# An antibody Fv against a bacterial DUF4357 protein

The starting design is an antibody Fv whose heavy chain (HC) and light chain (LC) both rest against a bacterial DUF4357 domain-containing protein. Every structure and effect here is predicted; nothing has been measured.

Target sequence: ITDAEGQVLLGNKPENTDSKVIHFTYSIFEATARAVYKPSDGTWTVIAGSTALNRHMVIMDNGVVLRRRRYLAEGRMRLREDGLLEYVQNIVYNSPTTAAQDIVGGARNGWTSWVDSEGNLARIYKPESPVVKPRPRTKNKVAEQATE

Starting design: VH: QVQLVQSGAEVKKPGSSVKVSCKASGGSIKGYSVGWVRQAPGQGLEWVGSVVPARDRTNYARKFQGRVTITADKSSNIAYMELTSLRFEDTAVYYCARELSTNPRRDSSGDDDNTEVWGQGTTVTVSS VL: QSALTQPPSASGSPGQSVTISCTGTYNDFGSGNFISWYQQHAGKVPKLMIFEDSSRASGVPDRFSGSKSGNTASLTVSGLQAEDEADYYCSSSDEITDLHVFGGGTKLTVL

In silico complex, binder last:
């Protein structure tokens, strides 16, 4: 592989050092999903071929509905003949919760949903949270809203 | 099949300390959050704090900050809650609970991840 | 951090539906917060009924349902039966801070 100047690109930025990622699965009803967690930047990538339930719980926030409609329209997801949704492409999320919610079609705590190869919950990899309680107004700026 | 068995009832004087144990059998607490909840006589449930034993990570309700220490020994499968500077208002039943998993294929050891597991409770009475 | 607000009591006759409310602030109901509901019969250990806003715990009949809208969560018990007489508590868990809070509890009486 060469760049536009014809030079061999050895070590694209070490964005692909696998020793810095953790592999997870989430299986719920008929759906099975795989994700790669990169602690250095907090990203959760759901891997193409993963499946999700084609449903929306009545009380689900609109984010799941809007994201999955967009992914279907863009061809990043497709509806399979068996009724499941399928990830046609890798999709990057900024939290395991947002990823898990797109898999189940409703509210879901991702830290208790994704499981590593040894059977551990993603919970054990969660970054430390602040010990001091956040002030009420600062909490409503959770990063999940920034990653849509 | 997972069970949490707590230590026995305690009677303590004001100003002293109590340490309640919570031992799991039939399943592990290592990779789960283990929470502590209390209930004073005739009152509601009150969250005290939690620990994730695999990370030795703790969180405490503001009301108990500075007086509570929650620990775990993941090799013995026991969580502990210690409350210091006891007051009459600390008289309550103290429960431990292990969170559920929402991934039903997590564990084939007979551990039922679809259930939040609660201990039987430990009565702590603070009296002079 | 203040407890979530629940009515202190609720009642209904067998076969009816009863809804118990649980109200808090955005810090209790905003993004990253999950609502649970617990049932506690007199003298017994609490039992998780609903988790993550609307999911039923294992073994909980489908006549128990949970919902969340704005800063209010609701537990609805349809087809009310005598064994539903108990105290009911909501709770909010905060995925960001890992802190939890309970509501004050509601005594449900089956008439």
């Amino acid at each position: 592989i060469t760049d536009a100047e014809g030079q061999v690109l050895l070590g694209n930025k070490p964005e692909n050092t696998d020793s810095k990622v953790i592999h997870f699965t989430y299986s719920i009803f008929e759906a099975t999903a795989r994700a790669v967690y990169k602690p250095s930047d907090g990203t959760w990538t759901v891997i193409a071929g993963s499946t999700a339930l084609n449903r929306h719980m009545v009380i689900m926030d609109n984010g799941v509905v809007l994201r999955r409609r967009r992914y279907l329209a863009e061809g990043r997801m497709r509806l399979r003949e068996d009724g499941l949704l399928e990830y046609v492409q890798n999709i990057v999320y900024n939290s395991p919760t947002t990823a898990a919610q797109d898999i189940v079609g409703g509210a879901r705590n991702g830290w208790t949903s994704w499981v590593d190869s040894e059977g551990n919950l993603a919970r054990i990899y969660k970054p430390e949270s602040p010990v001091v309680k956040p002030r009420p107004r600062t909490k409503n700026k959770v990063a999940e809203q920034a990653t849509e | 099949q997972v069970q949490l068995v707590q230590s026995g009832a305690e009677v303590k004087k004001p100003g002293s300390s109590v340490k309640v144990s919570c031992k799991a059998s039939g399943g592990s607490i290592k990779g789960y959050s283990v929470g502590w909840v209390r209930q004073a006589p005739g009152q509601g449930l009150e969250w005290v704090g939690s620990v994730v034993p695999a990370r030795d990570r703790t969180n405490y309700a503001r009301k108990f900050q500075g007086r509570v220490t929650i620990t775990a020994d993941k090799s013995s499968n026991i969580a502990y809650m210690e409350l210091t500077s006891l007051r009459f208002e600390d008289t309550a039943v103290y429960y431990c609970a292990r969170e559920l998993s929402t991934n039903p294929r997590r564990d084939s050891s007979g551990d039922d991840d679809n259930t939040e597991v609660w201990g039987q409770g430990t009565t702590v009475t603070v009296s002079s | 951090q203040s407890a979530l607000t629940q009515p202190p009591s609720a009642s209904g006759s067998p076969g009816q539906s009863v809804t118990i409310s649980c109200t808090g602030t955005y810090n209790d109901f905003g993004s990253g917060n999950f609502i649970s509901w617990y049932q506690q019969h007199a003298g017994k250990v609490p039992k998780l009924m609903i988790f993550e806003d609307s999911s039923r715990a294992s073994g909980v009949p489908d006549r128990f349902s949970g919902s969340k809208s704005g800063n209010t969560a609701s537990l609805t018990v349809s087809g009310l039966q005598a064994e539903d007489e108990a105290d009911y508590y909501c709770s909010s868990s905060d995925e960001i801070t890992d802190l939890h809070v309970f509501g004050g509890g509601t005594k449900l009486t089956v008439l």

Numbering is sequential along each chain, not an antibody scheme. CDR-H3 lies against target strand residues T25 and Y26 and helical T112 and S113, while CDR-H2 meets target R123, I124 and the following loop. CDR-L1 and CDR-L2 cover the target's A107–N109 loop, and CDR-L3 reaches target T97, W111, R123 and K126. Each mutant is compared with the reference, the best design so far.

## Mutant 1

Q: Is LC S55W predicted to bind less or more avidly than the reference?

A: About equally. In CDR-L2, serine hydrogen-bonds to target R108. Tryptophan instead lies against target F29, M57, V104 and R108 and bonds to the A107 backbone, while HC S101 loses its bond to target T112. The gains and losses may cancel. The reference stays.

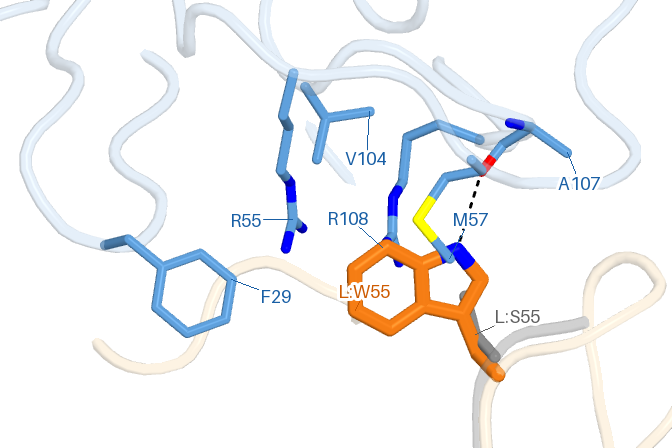
LC S55W with target F29, M57, V104 and R108, the old side chain gray, the new orange and the target's residues blue. Only one of the repeated predictions is pictured each time, with dashes for its possible hydrogen bonds; the discussion ignores those that don't recur across predictions.

## Mutant 2

Q: True or false: HC L100I + LC F34Y would cost some predicted binding.

A: True, so the pair is dropped. Position 100 in CDR-H3 only grazes the target either way. In CDR-L1, tyrosine adds a bond to the target R108 backbone but loses phenylalanine's contact with A107. The binder shifts, and HC R106 leaves target V115 and L121. Neither mutation can be blamed individually.

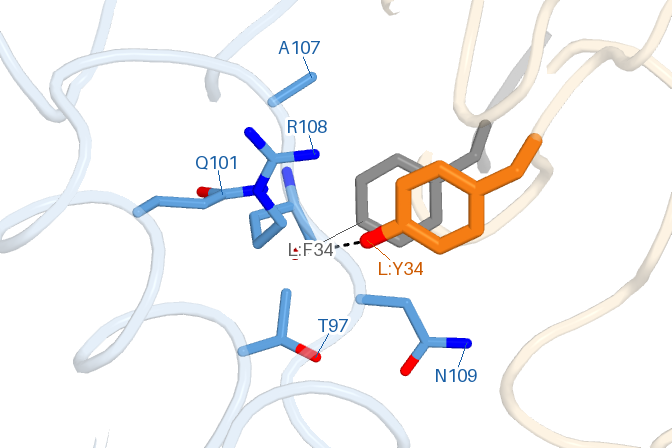
LC F34Y with target A107, R108 and N109.

## Mutant 3

Q: Does LC I96V + LC T97W make this a weaker binder in the prediction?

A: Yes, much weaker, and both are discarded. In CDR-L3, I96 touches target V142, whereas valine only brushes K126. Tryptophan leans on target P130, which threonine hardly reached. The binder moves, and HC R57 and R106 lose bonds to the target backbone, perhaps from accommodating the bulky ring.

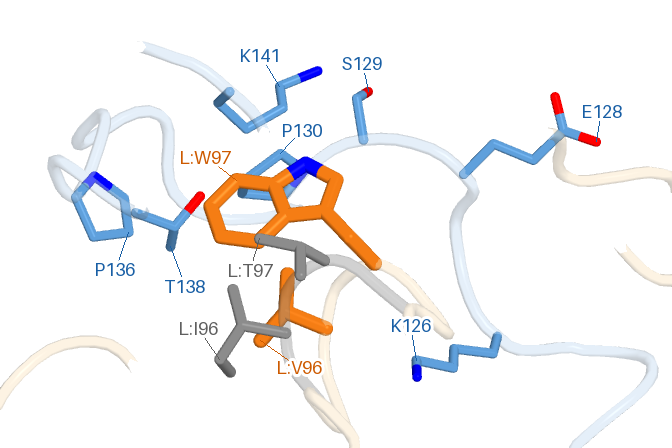
LC I96V + LC T97W with target K126, S129 and P130.

## Mutant 4

Q: Is HC N103T + LC E95F a predicted upgrade?

A: No, a steep downgrade, and the reference stands. N103 in CDR-H3 bonds to the backbone of target T25 and S113, and E95 in CDR-L3 bonds to target T97 and W111. Threonine is shorter than asparagine, and phenylalanine's ring cannot replace those polar bonds. The mutant cannot be placed reliably, and either loss could be responsible.

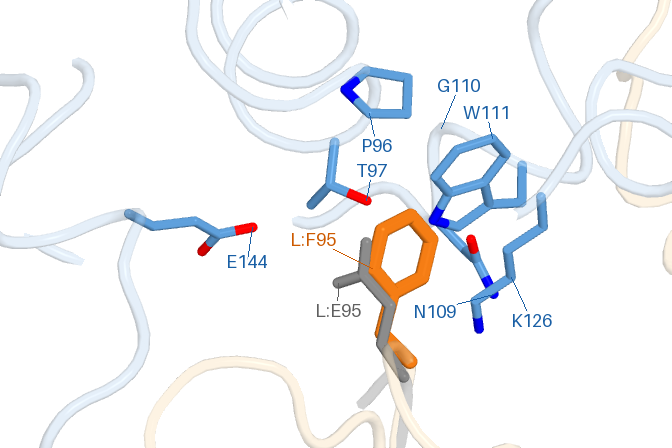
LC E95F, laid onto the earlier design's pose, with target T97, W111 and K126.

## Mutant 5

Q: What binding outcome is expected for LC N27Y + LC F34D?

A: Likely impaired, so neither CDR-L1 mutation is kept. Position 27 trades a backbone bond to target K139 for contact with R135 and P136. Aspartate at 34 bonds to target N109 but gives up the ring's cover of A107–N109. Both replacements of F34 lose A107, suggesting that phenylalanine suits this loop, though neither comes alone.

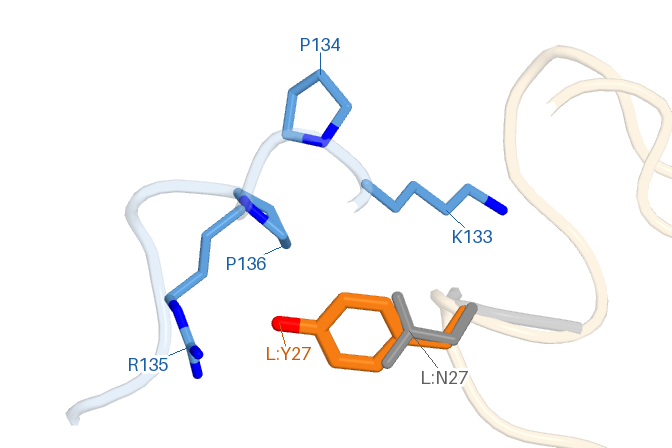
LC N27Y, the old binder laid onto the new pose, with target R135 and P136.

## Mutant 6

Q: In what direction, if any, would HC T102S + HC N103S + LC D94P move predicted binding?

A: Downward, and the reference is unchanged. In CDR-H3, S102 still bonds to target T112 but loses R108 and the bond to S113. S103 exchanges asparagine's bonds to target T25 and S113 for one to the S27 backbone. Proline in CDR-L3 removes a salt bridge with target K139, and the binder repositions. The smaller CDR-H3 side chains may fit less snugly.

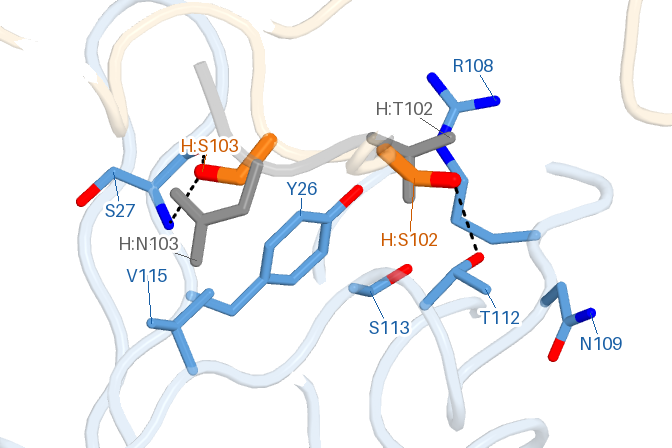
HC T102S + HC N103S with target Y26, S27, T112 and S113.

## Mutant 7

Q: Should HC S33L + HC P104R bind less or more avidly, according to the prediction?

A: More avidly, making this the new reference. In CDR-H1, leucine rests against target R123, which serine scarcely reached, plausibly covering the arginine's hydrocarbon stem. In CDR-H3, R104 forms a backbone-to-backbone bond with target strand residue S27, which proline only skimmed. The binder also resettles, so the credit cannot yet be divided.

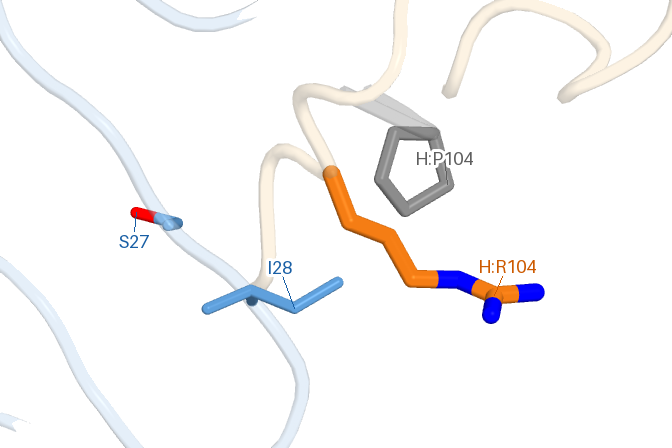
HC P104R with target S27 and I28.

## Mutant 8

Q: True or false: HC Y32K + LC N33W would cost some predicted binding.

A: False; binding is roughly retained, and the reference stays. In CDR-H1, lysine gives up tyrosine's contact with target L121 and merely grazes R123. Position 33 in CDR-L1 goes from brushing target K133 to no lasting contact. As the binder moves, HC R104 gains bonds to target T112 and S113, which may compensate.

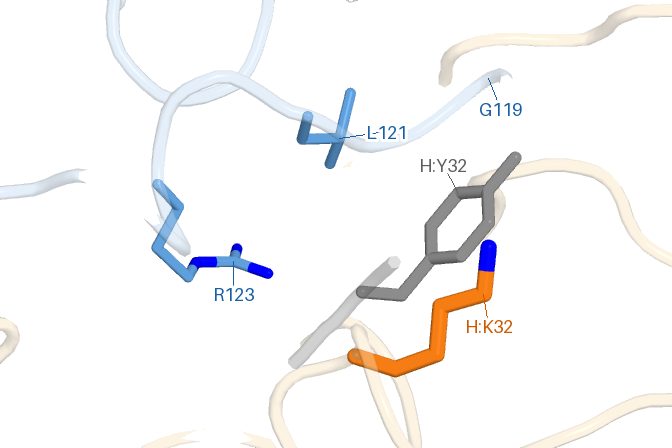
HC Y32K with target L121 and R123.

## Mutant 9

Q: Is HC G31F + HC E99R + LC D94Y predicted to be a weaker binder?

A: Yes, far weaker, and it is rejected. In the reference, G31 in CDR-H1 bonds to the target L121 backbone, E99 in CDR-H3 pairs with target R123, and LC D94 now pairs with target K133. The mutant has no dependable placement. Putting arginine opposite arginine is a natural suspect, but this combination cannot establish that.

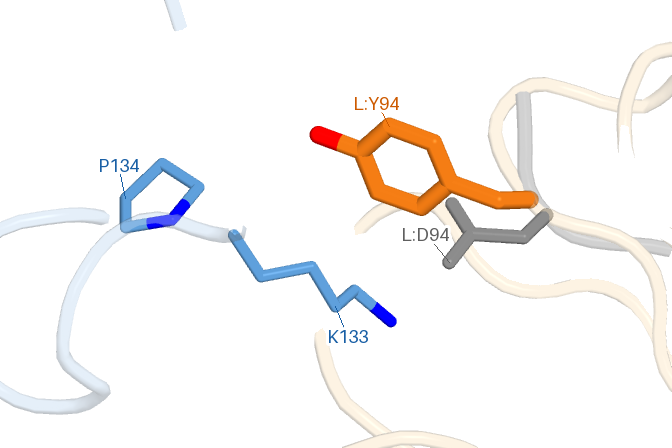
LC D94Y, laid onto the earlier design's pose, with target K133 and P134.

## Mutant 10

Q: Is HC L100M + HC R104P + LC D94N a predicted upgrade?

A: Yes, and it becomes the reference. Methionine only grazes target T112. The restored proline trades the bond to target S27 for contact with I28, and N94 loses the salt bridge with target K133. The binder shifts, with HC E99 now lying against target R123 and HC T102 adding a bond to T112. No single cause is clear, but HC R104 and LC D94 appear dispensable.

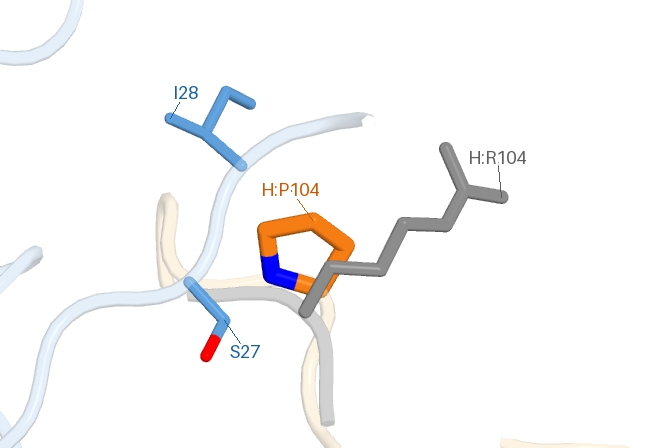
HC R104P with target S27 and I28.

## Mutant 11

Q: What binding outcome is expected for HC A54Q + HC T102S + LC D98N?

A: Likely much impaired, so none is kept. Glutamine in CDR-H2 preserves alanine's contact with target I124. S102 holds target T112 and gains a bond to Y26, but again loses R108. In CDR-L3, N98 replaces salt bridges to target R123 and K126 with a hydrogen bond to R123. The lost charge may matter most.

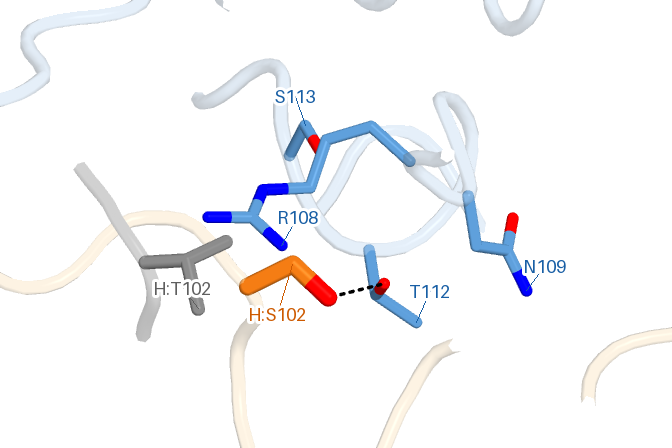
HC T102S with target R108, T112 and S113.

## Mutant 12

Q: Which way, if any, would LC D98N alone move predicted binding?

A: Sharply downward, and aspartate stays. Asparagine has nearly the same shape and hydrogen-bonds to both target R123 and K126, but it cannot form salt bridges. This basic pair evidently favors a negative charge. The mutation could account for the previous mutant's decline by itself.

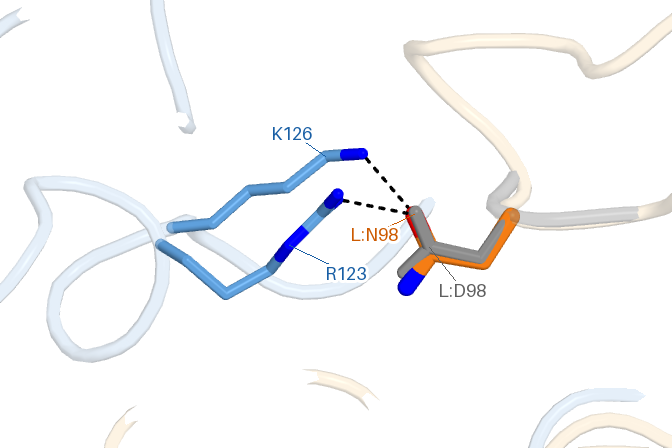
LC D98N with target R123 and K126.

## Mutant 13

Q: Is HC L33G predicted to bind less or more avidly?

A: Far less avidly, so leucine remains. Glycine has no side chain to lay against target R123 and may also loosen CDR-H1. New contacts from HC G31, V52 and R57 do not make up the difference. This supports a role for leucine in mutant 7's gain.

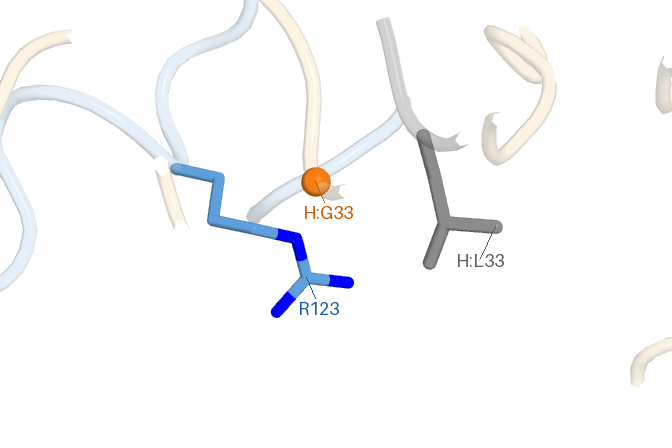
HC L33G with target R123.

## Mutant 14

Q: True or false: HC E99R would cost some predicted binding.

A: True, a great deal, and glutamate is retained. E99 both lies against target R123 and forms a salt bridge with it. With arginine here, no trustworthy arrangement emerges, probably because attraction becomes repulsion. This reversal alone could explain mutant 9.

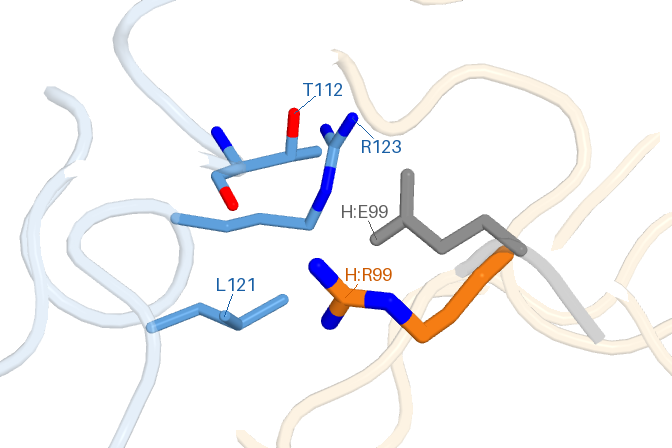
HC E99R, laid onto the earlier design's pose, with target T112, L121 and R123.

## Mutant 15

Q: Does LC L99K weaken predicted binding?

A: No, it is about equivalent, and the reference stays. Although this CDR-L3 position adjoins LC D98, neither leucine nor lysine holds any lasting target contact, which probably explains why the added charge matters little.

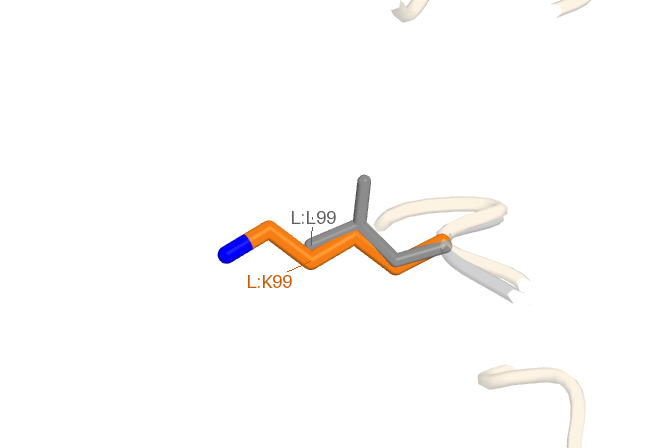
LC L99K, with no target residue close enough to be drawn.

## Mutant 16

Q: Is HC R55I a predicted upgrade?

A: Yes, and it is the new reference. In CDR-H2, arginine touches target I124 and bonds to the backbone of I124 and K126. Isoleucine keeps only the nonpolar contact, while HC R57 picks up the K126 backbone and contacts target E128. A hydrophobic partner may suit I124 better, and removing positive charge near target R123 and K126 may also help.

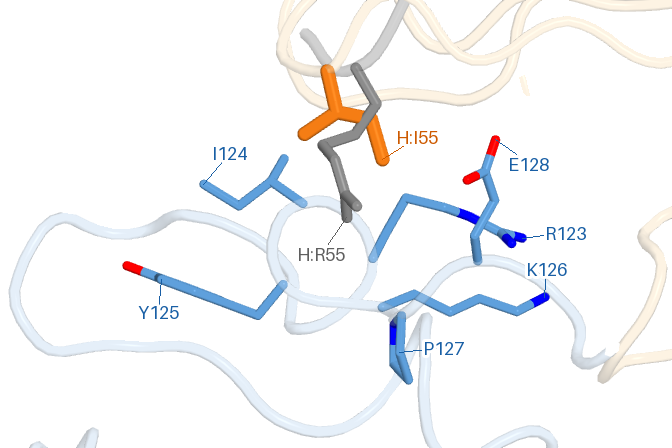
HC R55I with target R123, I124 and K126.

## Mutant 17

Q: What binding outcome is expected for HC R105K?

A: Likely comparable, so the reference is kept. In CDR-H3, arginine bonds to the target G119 backbone, while lysine finds no stable partner. HC R106 gains a bond to the target F29 backbone, possibly offsetting the loss.

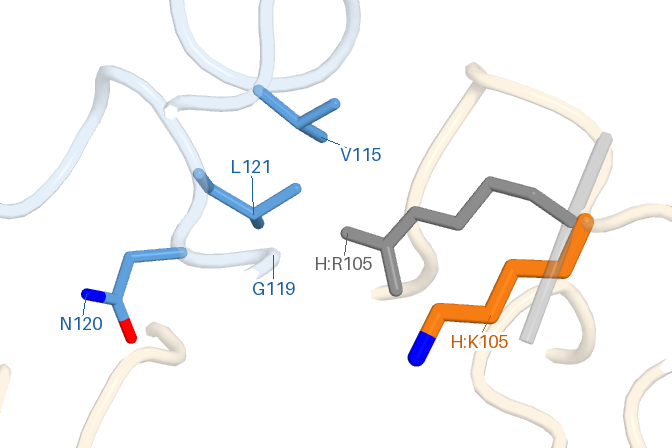
HC R105K with target V115, G119 and L121.

## The final design

The best design is mutant 16, which is predicted to bind far better than the start, with a confidently modelled interface. It carries HC S33L + HC R55I + HC L100M + LC D94N, and HC position 104 is proline again.

Final design: VH: QVQLVQSGAEVKKPGSSVKVSCKASGGSIKGYLVGWVRQAPGQGLEWVGSVVPAIDRTNYARKFQGRVTITADKSSNIAYMELTSLRFEDTAVYYCAREMSTNPRRDSSGDDDNTEVWGQGTTVTVSS VL: QSALTQPPSASGSPGQSVTISCTGTYNDFGSGNFISWYQQHAGKVPKLMIFEDSSRASGVPDRFSGSKSGNTASLTVSGLQAEDEADYYCSSSNEITDLHVFGGGTKLTVL

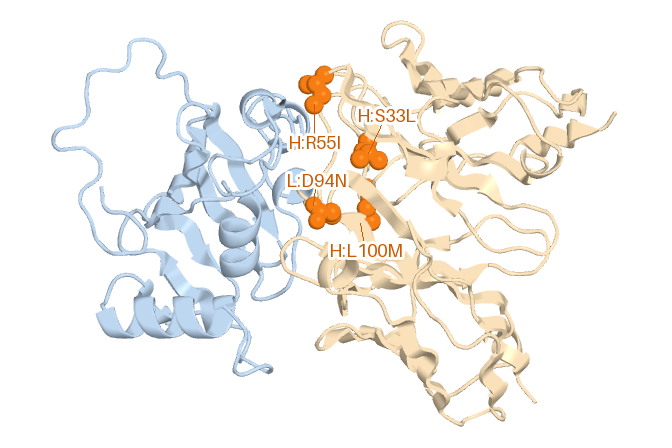
The whole final complex, with the target pale blue, the binder pale orange and side chains that differ from the start as orange spheres.

## What this target wants

The predictions most clearly favor a binder built around target R123 and K126. Acidic HC E99 and LC D98 meet their charges, and leucine at HC 33 lies against R123. Next door, target I124 is best served by isoleucine at HC 55, with HC R57 bonding to the following loop.

With less certainty, because they are only mutated in combinations, the predictions favor keeping HC T102 and N103 for hydrogen bonds around target T25, T112 and S113. The same goes for LC E95 against target T97 and W111, and phenylalanine at LC 34 over the A107–N109 loop.

They disfavor reversing the charge at HC 99, neutralizing LC 98, stripping the side chain from HC 33 and, tentatively, crowding LC 97. Extra contacts alone, as with tryptophan at LC 55, need not improve predicted binding.